The surface this nanobody covers, on an SCP2 domain-containing protein from Thermocladium, is made mostly of helices and the loops beside them, with greasy side chains set among polar and charged ones. Every effect described here comes from a model that predicts the structure and rates the interface, and none is confirmed by experiment.

The target sequence: MSSEDPIQLLSNLIDANKQKIAEKMKNVDKVFQFQGSNLEAFYVQIKGGTASVVKGVHSSPNLSISISRDNLIKLIKGELDPISAFFKGQLMITKGNPMEAMDLINLMK

The starting nanobody: DVQLVESGGGSVQAGGSLRLSCAASGRDFSDFYFAWFRQAPGKEREFVVAIMGSGDEKSYADSVKGRFTISVDNAKDTVYLQMNSLKPEDTAVYYCAARQYDYATGKLQSYWGLGTQVTVSS

Predicted starting complex, target first:
Amino acid sequence: MSSEDPIQLLSNLIDANKQKIAEKMKNVDKVFQFQGSNLEAFYVQIKGGTASVVKGVHSSPNLSISISRDNLIKLIKGELDPISAFFKGQLMITKGNPMEAMDLINLMK
Amino acid sequence: DVQLVESGGGSVQAGGSLRLSCAASGRDFSDFYFAWFRQAPGKEREFVVAIMGSGDEKSYADSVKGRFTISVDNAKDTVYLQMNSLKPEDTAVYYCAARQYDYATGKLQSYWGLGTQVTVSS
Repeated sequence: MSSEDPIQLLSNLIDANKQKIAEKMKNVDKVFQFQGSNLEAFYVQIKGGTASVVKGVHSSPNLSISISRDNLIKLIKGELDPISAFFKGQLMITKGNPMEAMDLINLMK
Repeated sequence: DVQLVESGGGSVQAGGSLRLSCAASGRDFSDFYFAWFRQAPGKEREFVVAIMGSGDEKSYADSVKGRFTISVDNAKDTVYLQMNSLKPEDTAVYYCAARQYDYATGKLQSYWGLGTQVTVSS
């Protein structure tokens, strides 16, 4: 198990991309729920040109993602490709249309 | 009610090229995730490449990166796999796969073609 914290890694990534999010995602209003093995549940909210990471379970996410802690770390670091992970079952969509993930994918690039 | 039909398979010498096609019938194409998988005799089916129906995102297995190119023609509802610099190790049945979210059922649907044979002679 990696000692890295995926919530902290994702928060750092959001901070690093703050200007891109403000400019490119100002019209996005979506909630992305994350859960999985060895992973504390949390969600990412993108709204009004900002993104935040919130611990817990949102009542009405646009997309719910099941992914292990280790695979999420690889995903954030660019070591795991989200499309291949989706087809291989390493990343599963448990609620919502996978096309909703495009904003999340673009945020992490 | 979605059918995937592969074509373009055949036999070729090592170093040669083939282009596979996967036609999706019955539905709007832009809404799908597509992939190619392959299965050699006595081996498990393995991932080759995937693309979003929009064409924005692509993913290649390491063993084919730089040699294979996936693309989508939304006007023809067809996904293509251009295979260059073919090796005997690429010999397999190639399967087109697709996934689409069905708003009516709230579930992710998966579809598979019947496969097309690719044989690469040394």

Residues are numbered sequentially along each chain, not by an antibody scheme. Each trial mutates the best design so far, the incumbent, and is compared with it.

What does Y33F do in CDR1? It brings a large predicted gain and becomes the incumbent. Both rings rest against the target's F86, F87, P98 and M99, so the partners are unchanged and only the hydroxyl goes. That polar group is probably costly to bury in such a hydrophobic patch.

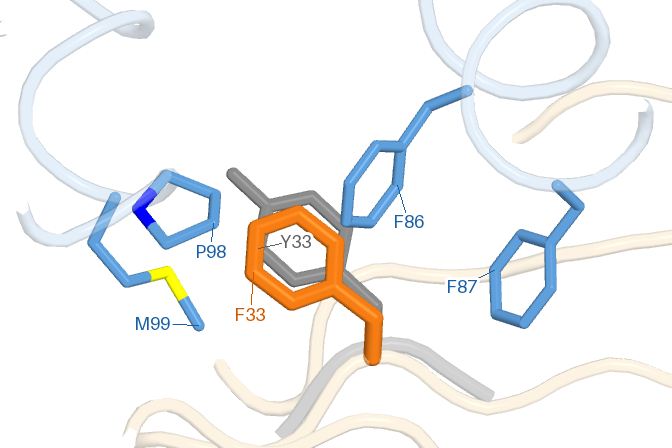
Y33F beside target F86, F87, P98 and M99, with the old side chain gray, the new one orange and target residues blue. Dashes in these pictures mark polar contacts in a single prediction; a bond that most other predictions lack is treated as absent in the text.

How does E57D fare in CDR2? It ranks lower. The glutamate lies against the target's I83 and M102 and forms a salt bridge with its K109. Aspartate keeps the charge but is one carbon shorter, apparently too short: the bridge disappears and the other contacts become marginal.

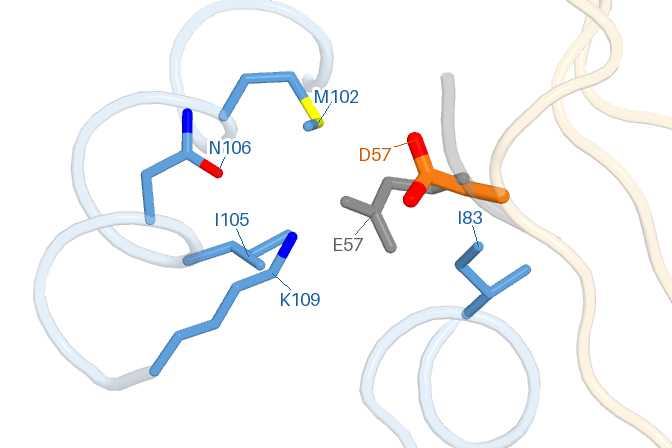
E57D with target I83, M102 and K109.

What about E57I at the same spot? The modelled interaction gets weaker. Isoleucine still meets the target's M102 but gives up I83 and the bridge to K109. Hydrophobicity alone does not seem to replace a long side chain with a polar tip.

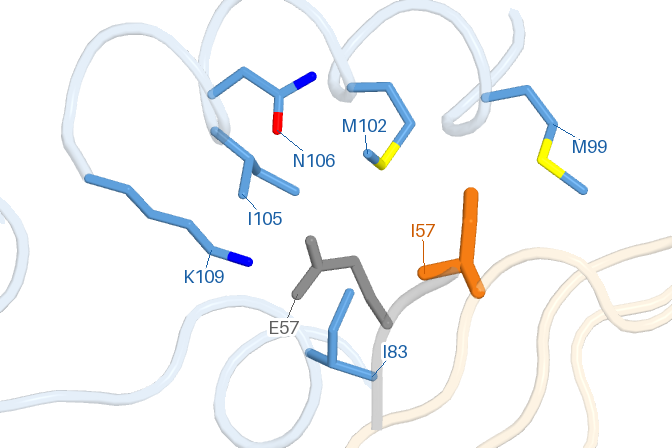
E57I with target I83, M102 and K109.

How does CDR3 respond to R99F? The result is a predicted loss. The arginine lies along the target's F86 and F87 and hydrogen-bonds to the backbone of F86. With phenylalanine, the nanobody docks differently and the new ring meets target M99. A rigid ring may not fit where a flexible chain does.

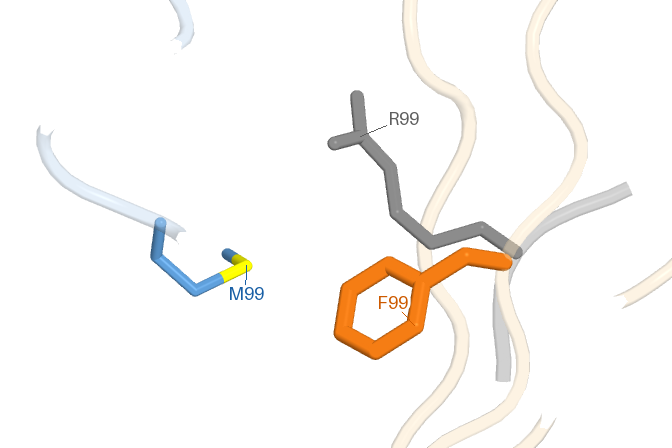
R99F near target M99, with the old binder laid onto the new pose.

What happens when F33E joins E57D? The design ranks far lower, and the model cannot place it with confidence. E57D is already a loss alone, but the deeper drop suggests that a carboxylate is a poor substitute for the ring among the target's F86, F87, P98 and M99.

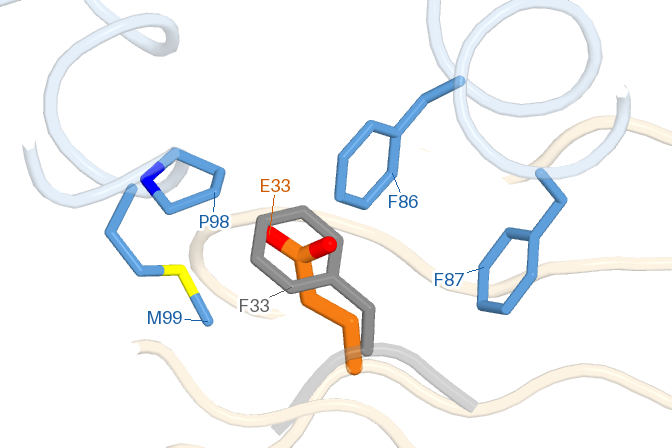
F33E laid onto the earlier pose, with target F86, F87, P98 and M99.

What do A50W and G53F do together in CDR2? They are predicted to bind much worse. The small alanine sits against the target's F87, whereas tryptophan contacts I83 and M102 instead. The binder's F33 also loses target F86, and its E57 and S59 lose I83. Position 53 has no stable contact either way, so crowding at 50 is a plausible, though not isolated, cause.

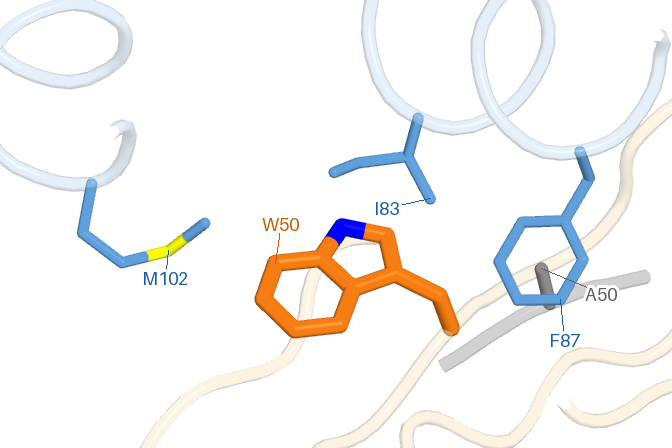
A50W with target I83, F87 and M102.

How does the pair K58F and Y103I compare? It gives a large predicted loss. In CDR2, K58 only brushes the target's D81, while in CDR3, Y103 leans on and hydrogen-bonds to target N97. Isoleucine cannot make that bond, but the variant has no reliable docking to inspect, and the blame cannot be divided.

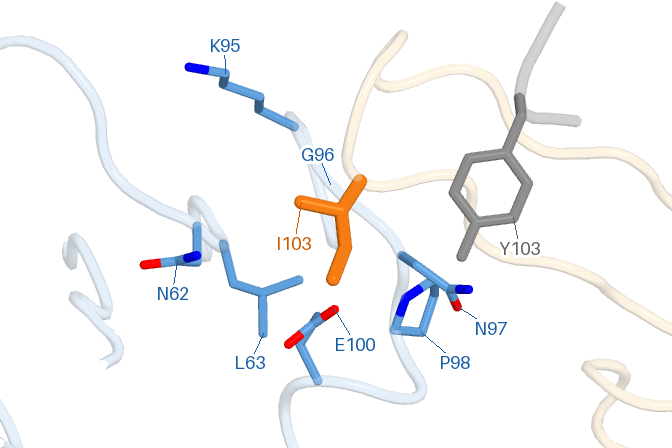
Y103I laid onto the earlier pose, with target G96, N97 and P98.

What does A50L do by itself? The modelled interaction gets much weaker, with no trustworthy placement on the target. This time position 50 alone is responsible. Leucine is hydrophobic like alanine but bulkier, and it probably takes up room that the target's F87 needs.

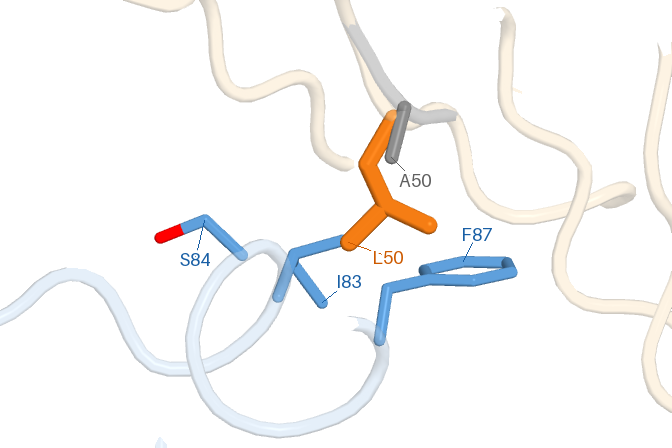
A50L laid onto the earlier pose, with target I83, S84 and F87.

What comes of S30V and D31N in CDR1? The ranking is essentially unchanged, and the incumbent stays. Both positions only graze the target's M99, before and after, so they seem too peripheral for a lost hydroxyl or charge to matter.

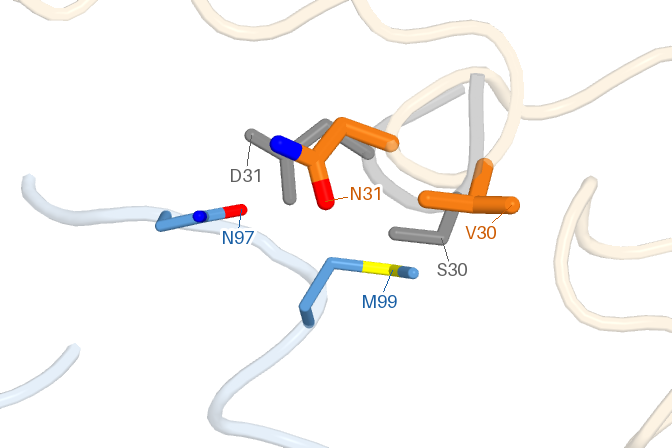
S30V and D31N near target N97 and M99.

And E57Y with Y103H? This trial also comes out about level and is not kept. Tyrosine at 57 retains the target's I83 and M102 and trades the K109 salt bridge for a hydrogen bond to D81. Histidine at 103 hardly reaches target N97, while the binder's A97 picks up F87. The gains and losses may cancel.

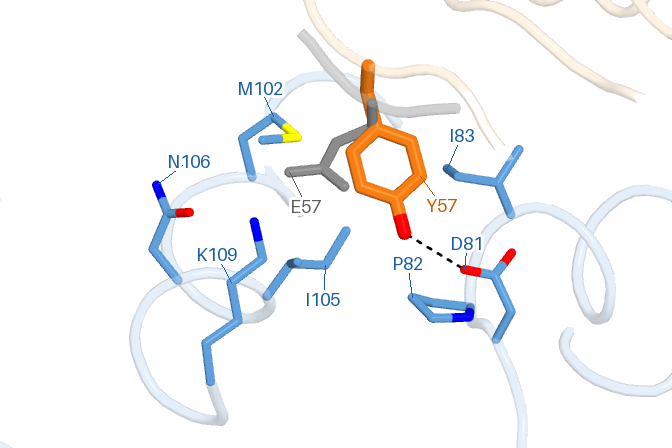
E57Y with target D81, I83, M102 and K109.

What follows from E57R plus R99K? The pair is predicted to bind better and becomes the incumbent. With its charge reversed, position 57 forms a salt bridge with the target's D103 and rests against N106. Lysine at 99 stays along target F86 and F87 without the backbone hydrogen bond. The binder's F33 gains target M102, while its Y103 packs less against N97. The new charge pairing may help, but neither mutation is tested alone.

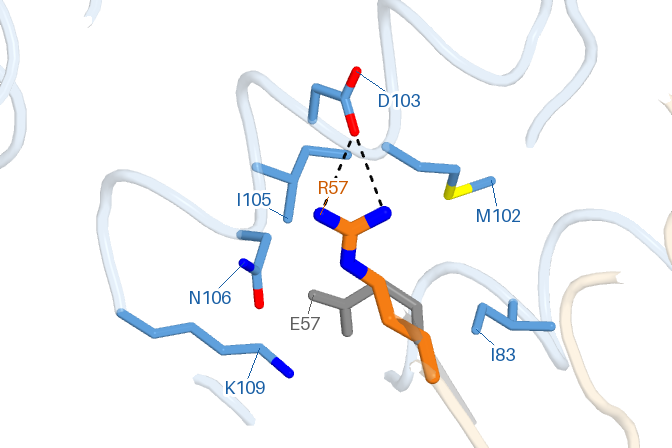
E57R with target M102, D103, N106 and K109.

How do F34L, S59R and Y103F fare? They rank far lower. Position 34 in CDR1 stays marginal, but CDR2's S59 loses its hydrogen bond to the target's D81, and Y103 loses its bond to N97. The long arginine reaches target I83 and N106 in a shifted complex, where framework F47 leaves S84 and K88 and A50 leaves F87. Extra bulk at 59 could be driving that shift.

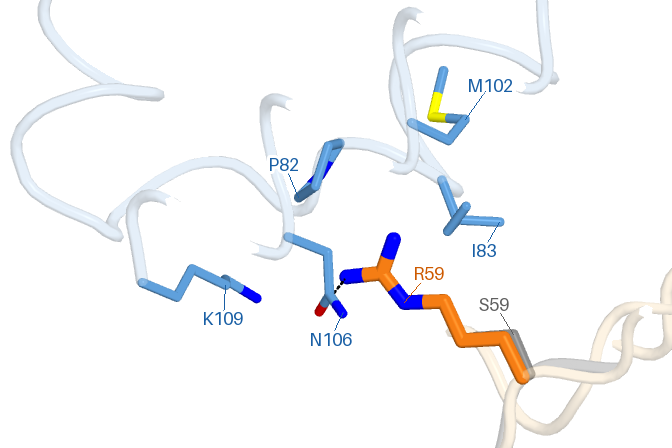
S59R with target I83, M102 and N106, the old binder laid onto the new pose.

What about Y103K and L108M in CDR3? They produce a predicted loss. Lysine drops the hydrogen bond to the target's N97, while methionine keeps leucine's partners, F86 and P98. The binder's F33 slips off target M102, and R57 swaps N106 for M99. These small changes do not single out a cause.

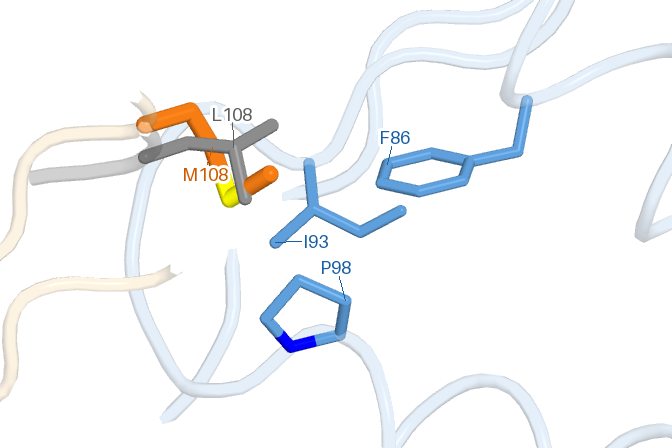
L108M with target F86, I93 and P98.

What do Y103P and G106D do in the same loop? The modelled interaction gets stronger, and both are carried forward. Proline gives up the target's N97, but position 106, previously without a stable contact, now forms a salt bridge with K95 and hydrogen-bonds to the G96 backbone through both side chain and main chain. The binder's M52 gains target F86, while F33 loses M102 and R57 loses N106. The aspartate probably anchors the loop, and proline may help shape it.

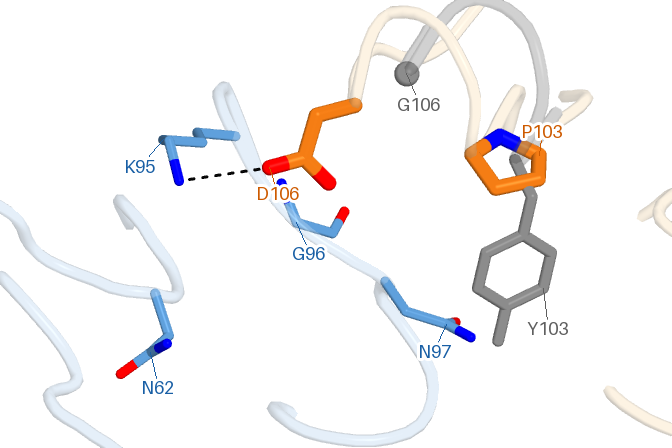
G106D and Y103P with target K95, G96 and N97.

How does CDR3 take Y101N with K107Q? It suffers a large predicted loss. The tyrosine covers the target's G96, N97 and P98, which the smaller asparagine fails to hold, whereas K107 merely skims T94. The binder's D106 also loses its K95 salt bridge and main-chain bond to G96, and M52 leaves F86. The ring at 101 may therefore brace the loop as well as contact the target.

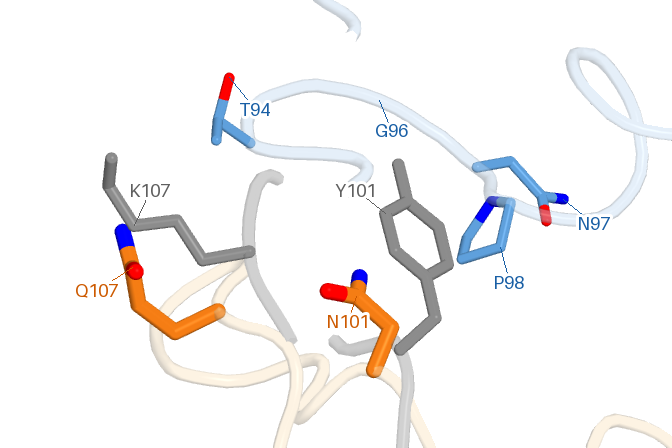
Y101N and K107Q with target T94, G96, N97 and P98.

What is the effect of M52A, L108V and S110D? The trio ranks higher and becomes the incumbent. In CDR2, alanine gives up most of methionine's contact with the target's I83, F86, M99 and M102, yet the binder's F33 now reaches I83 and M102, and S59 moves from I83 toward D81. Valine at 108 keeps target F86 and P98 but loses I93, and 110 stays out of contact. Smaller neighbours may let F33 settle in, though no mutation can claim the gain alone.

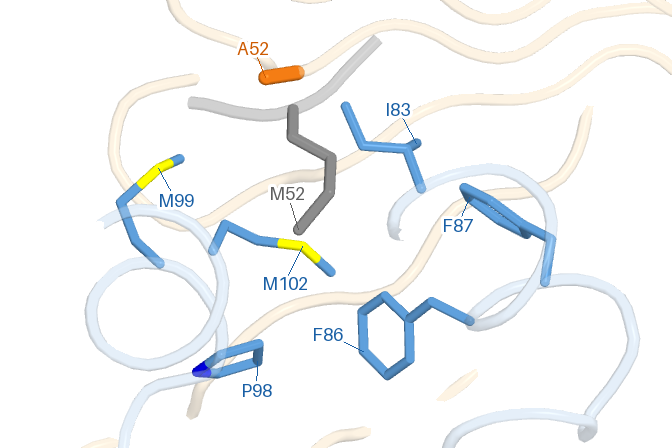
M52A with target I83, F86, M99 and M102.

Where do S59Y, K99L and K107T lead? They are predicted to bind much worse. Tyrosine at 59 abandons serine's hydrogen bonds to the target's D81 and S84 in favor of contact with I83 and a bond to K109. Leucine at 99 keeps target F86 and F87, and 107 loses a faint contact. The nanobody shifts, pulling its F33 off F86, F87 and P98. As with S59R, a large residue at 59 is a suspect.

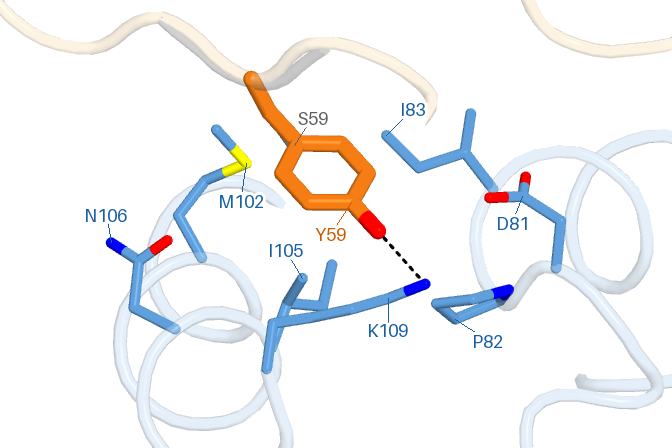
S59Y with target D81, I83 and K109, the old binder laid onto the new pose.

What do Q100I and Q109K contribute in CDR3? There is no real predicted change, so the incumbent remains. Neither position engages the target before or after. The binder's D31 gains a hydrogen bond to target N97, with no evident benefit.

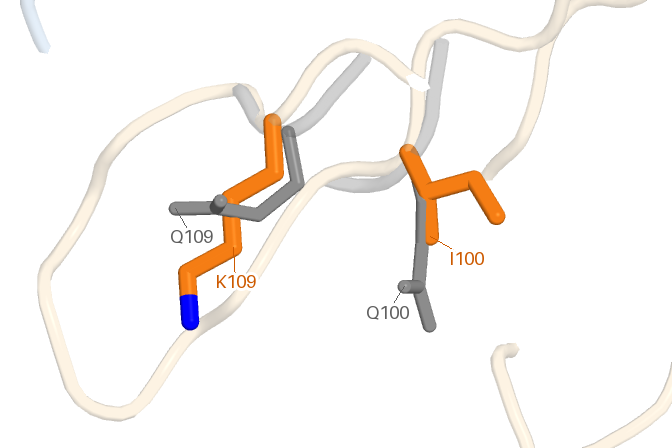
Q100I and Q109K, with no target residue close enough to draw.

How do S54A, D56G and K58T fare in CDR2? They rank about the same and are not adopted. Positions 54 and 56 make no lasting contact, and 58 is marginal. The binder's F33 loses target I83, and R57 leaves D103 to sit near the like-charged K109. The contacts do not explain why this costs so little.

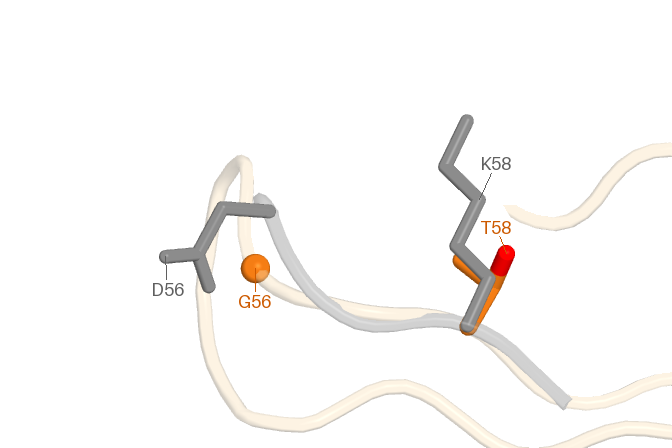
K58T and D56G, with no target residue close enough to draw.

The best design overall carries Y33F, M52A, E57R, R99K, Y103P, G106D, L108V and S110D. It ranks far above the start, and its interface is predicted with confidence.

Its sequence: DVQLVESGGGSVQAGGSLRLSCAASGRDFSDFFFAWFRQAPGKEREFVVAIAGSGDRKSYADSVKGRFTISVDNAKDTVYLQMNSLKPEDTAVYYCAAKQYDPATDKVQDYWGLGTQVTVSS

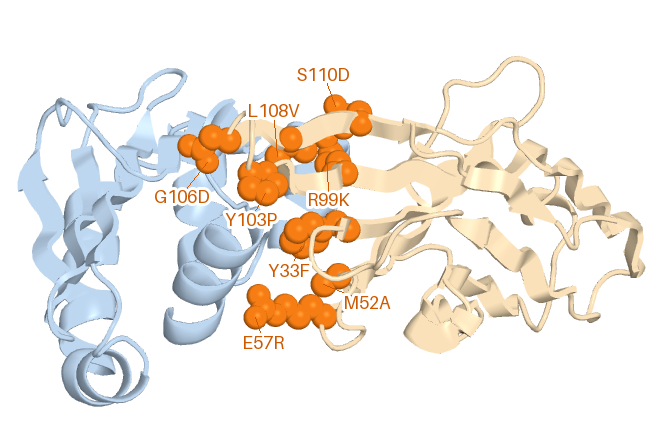
The final complex, with the target pale blue, the binder pale orange and side chains that differ from the start as orange spheres.

The predictions favor a binder built around the target's F86, F87, P98 and M99. Phenylalanine at binder position 33 is the best residue tried against that patch, and alanine at 50 leaves room for F87. Binder A35, F37, F47, a flexible lysine at 99 and a compact hydrophobic residue at 108 surround this core, while tyrosine at 101 covers the target's G96 to P98.

At the rim, the favored designs match polar partners: aspartate at binder position 106 for the target's K95 and G96, serine at 59 for D81 and S84, and a long, polar-tipped residue at 57, with arginine facing D103 in the best design. The predictions argue against a hydroxyl or negative charge at 33, bulk at 50 and short or purely greasy side chains at 57. They also disfavor a ring at 99 and, less certainly because other mutations come along, large residues at 59 or loss of the ring at 101.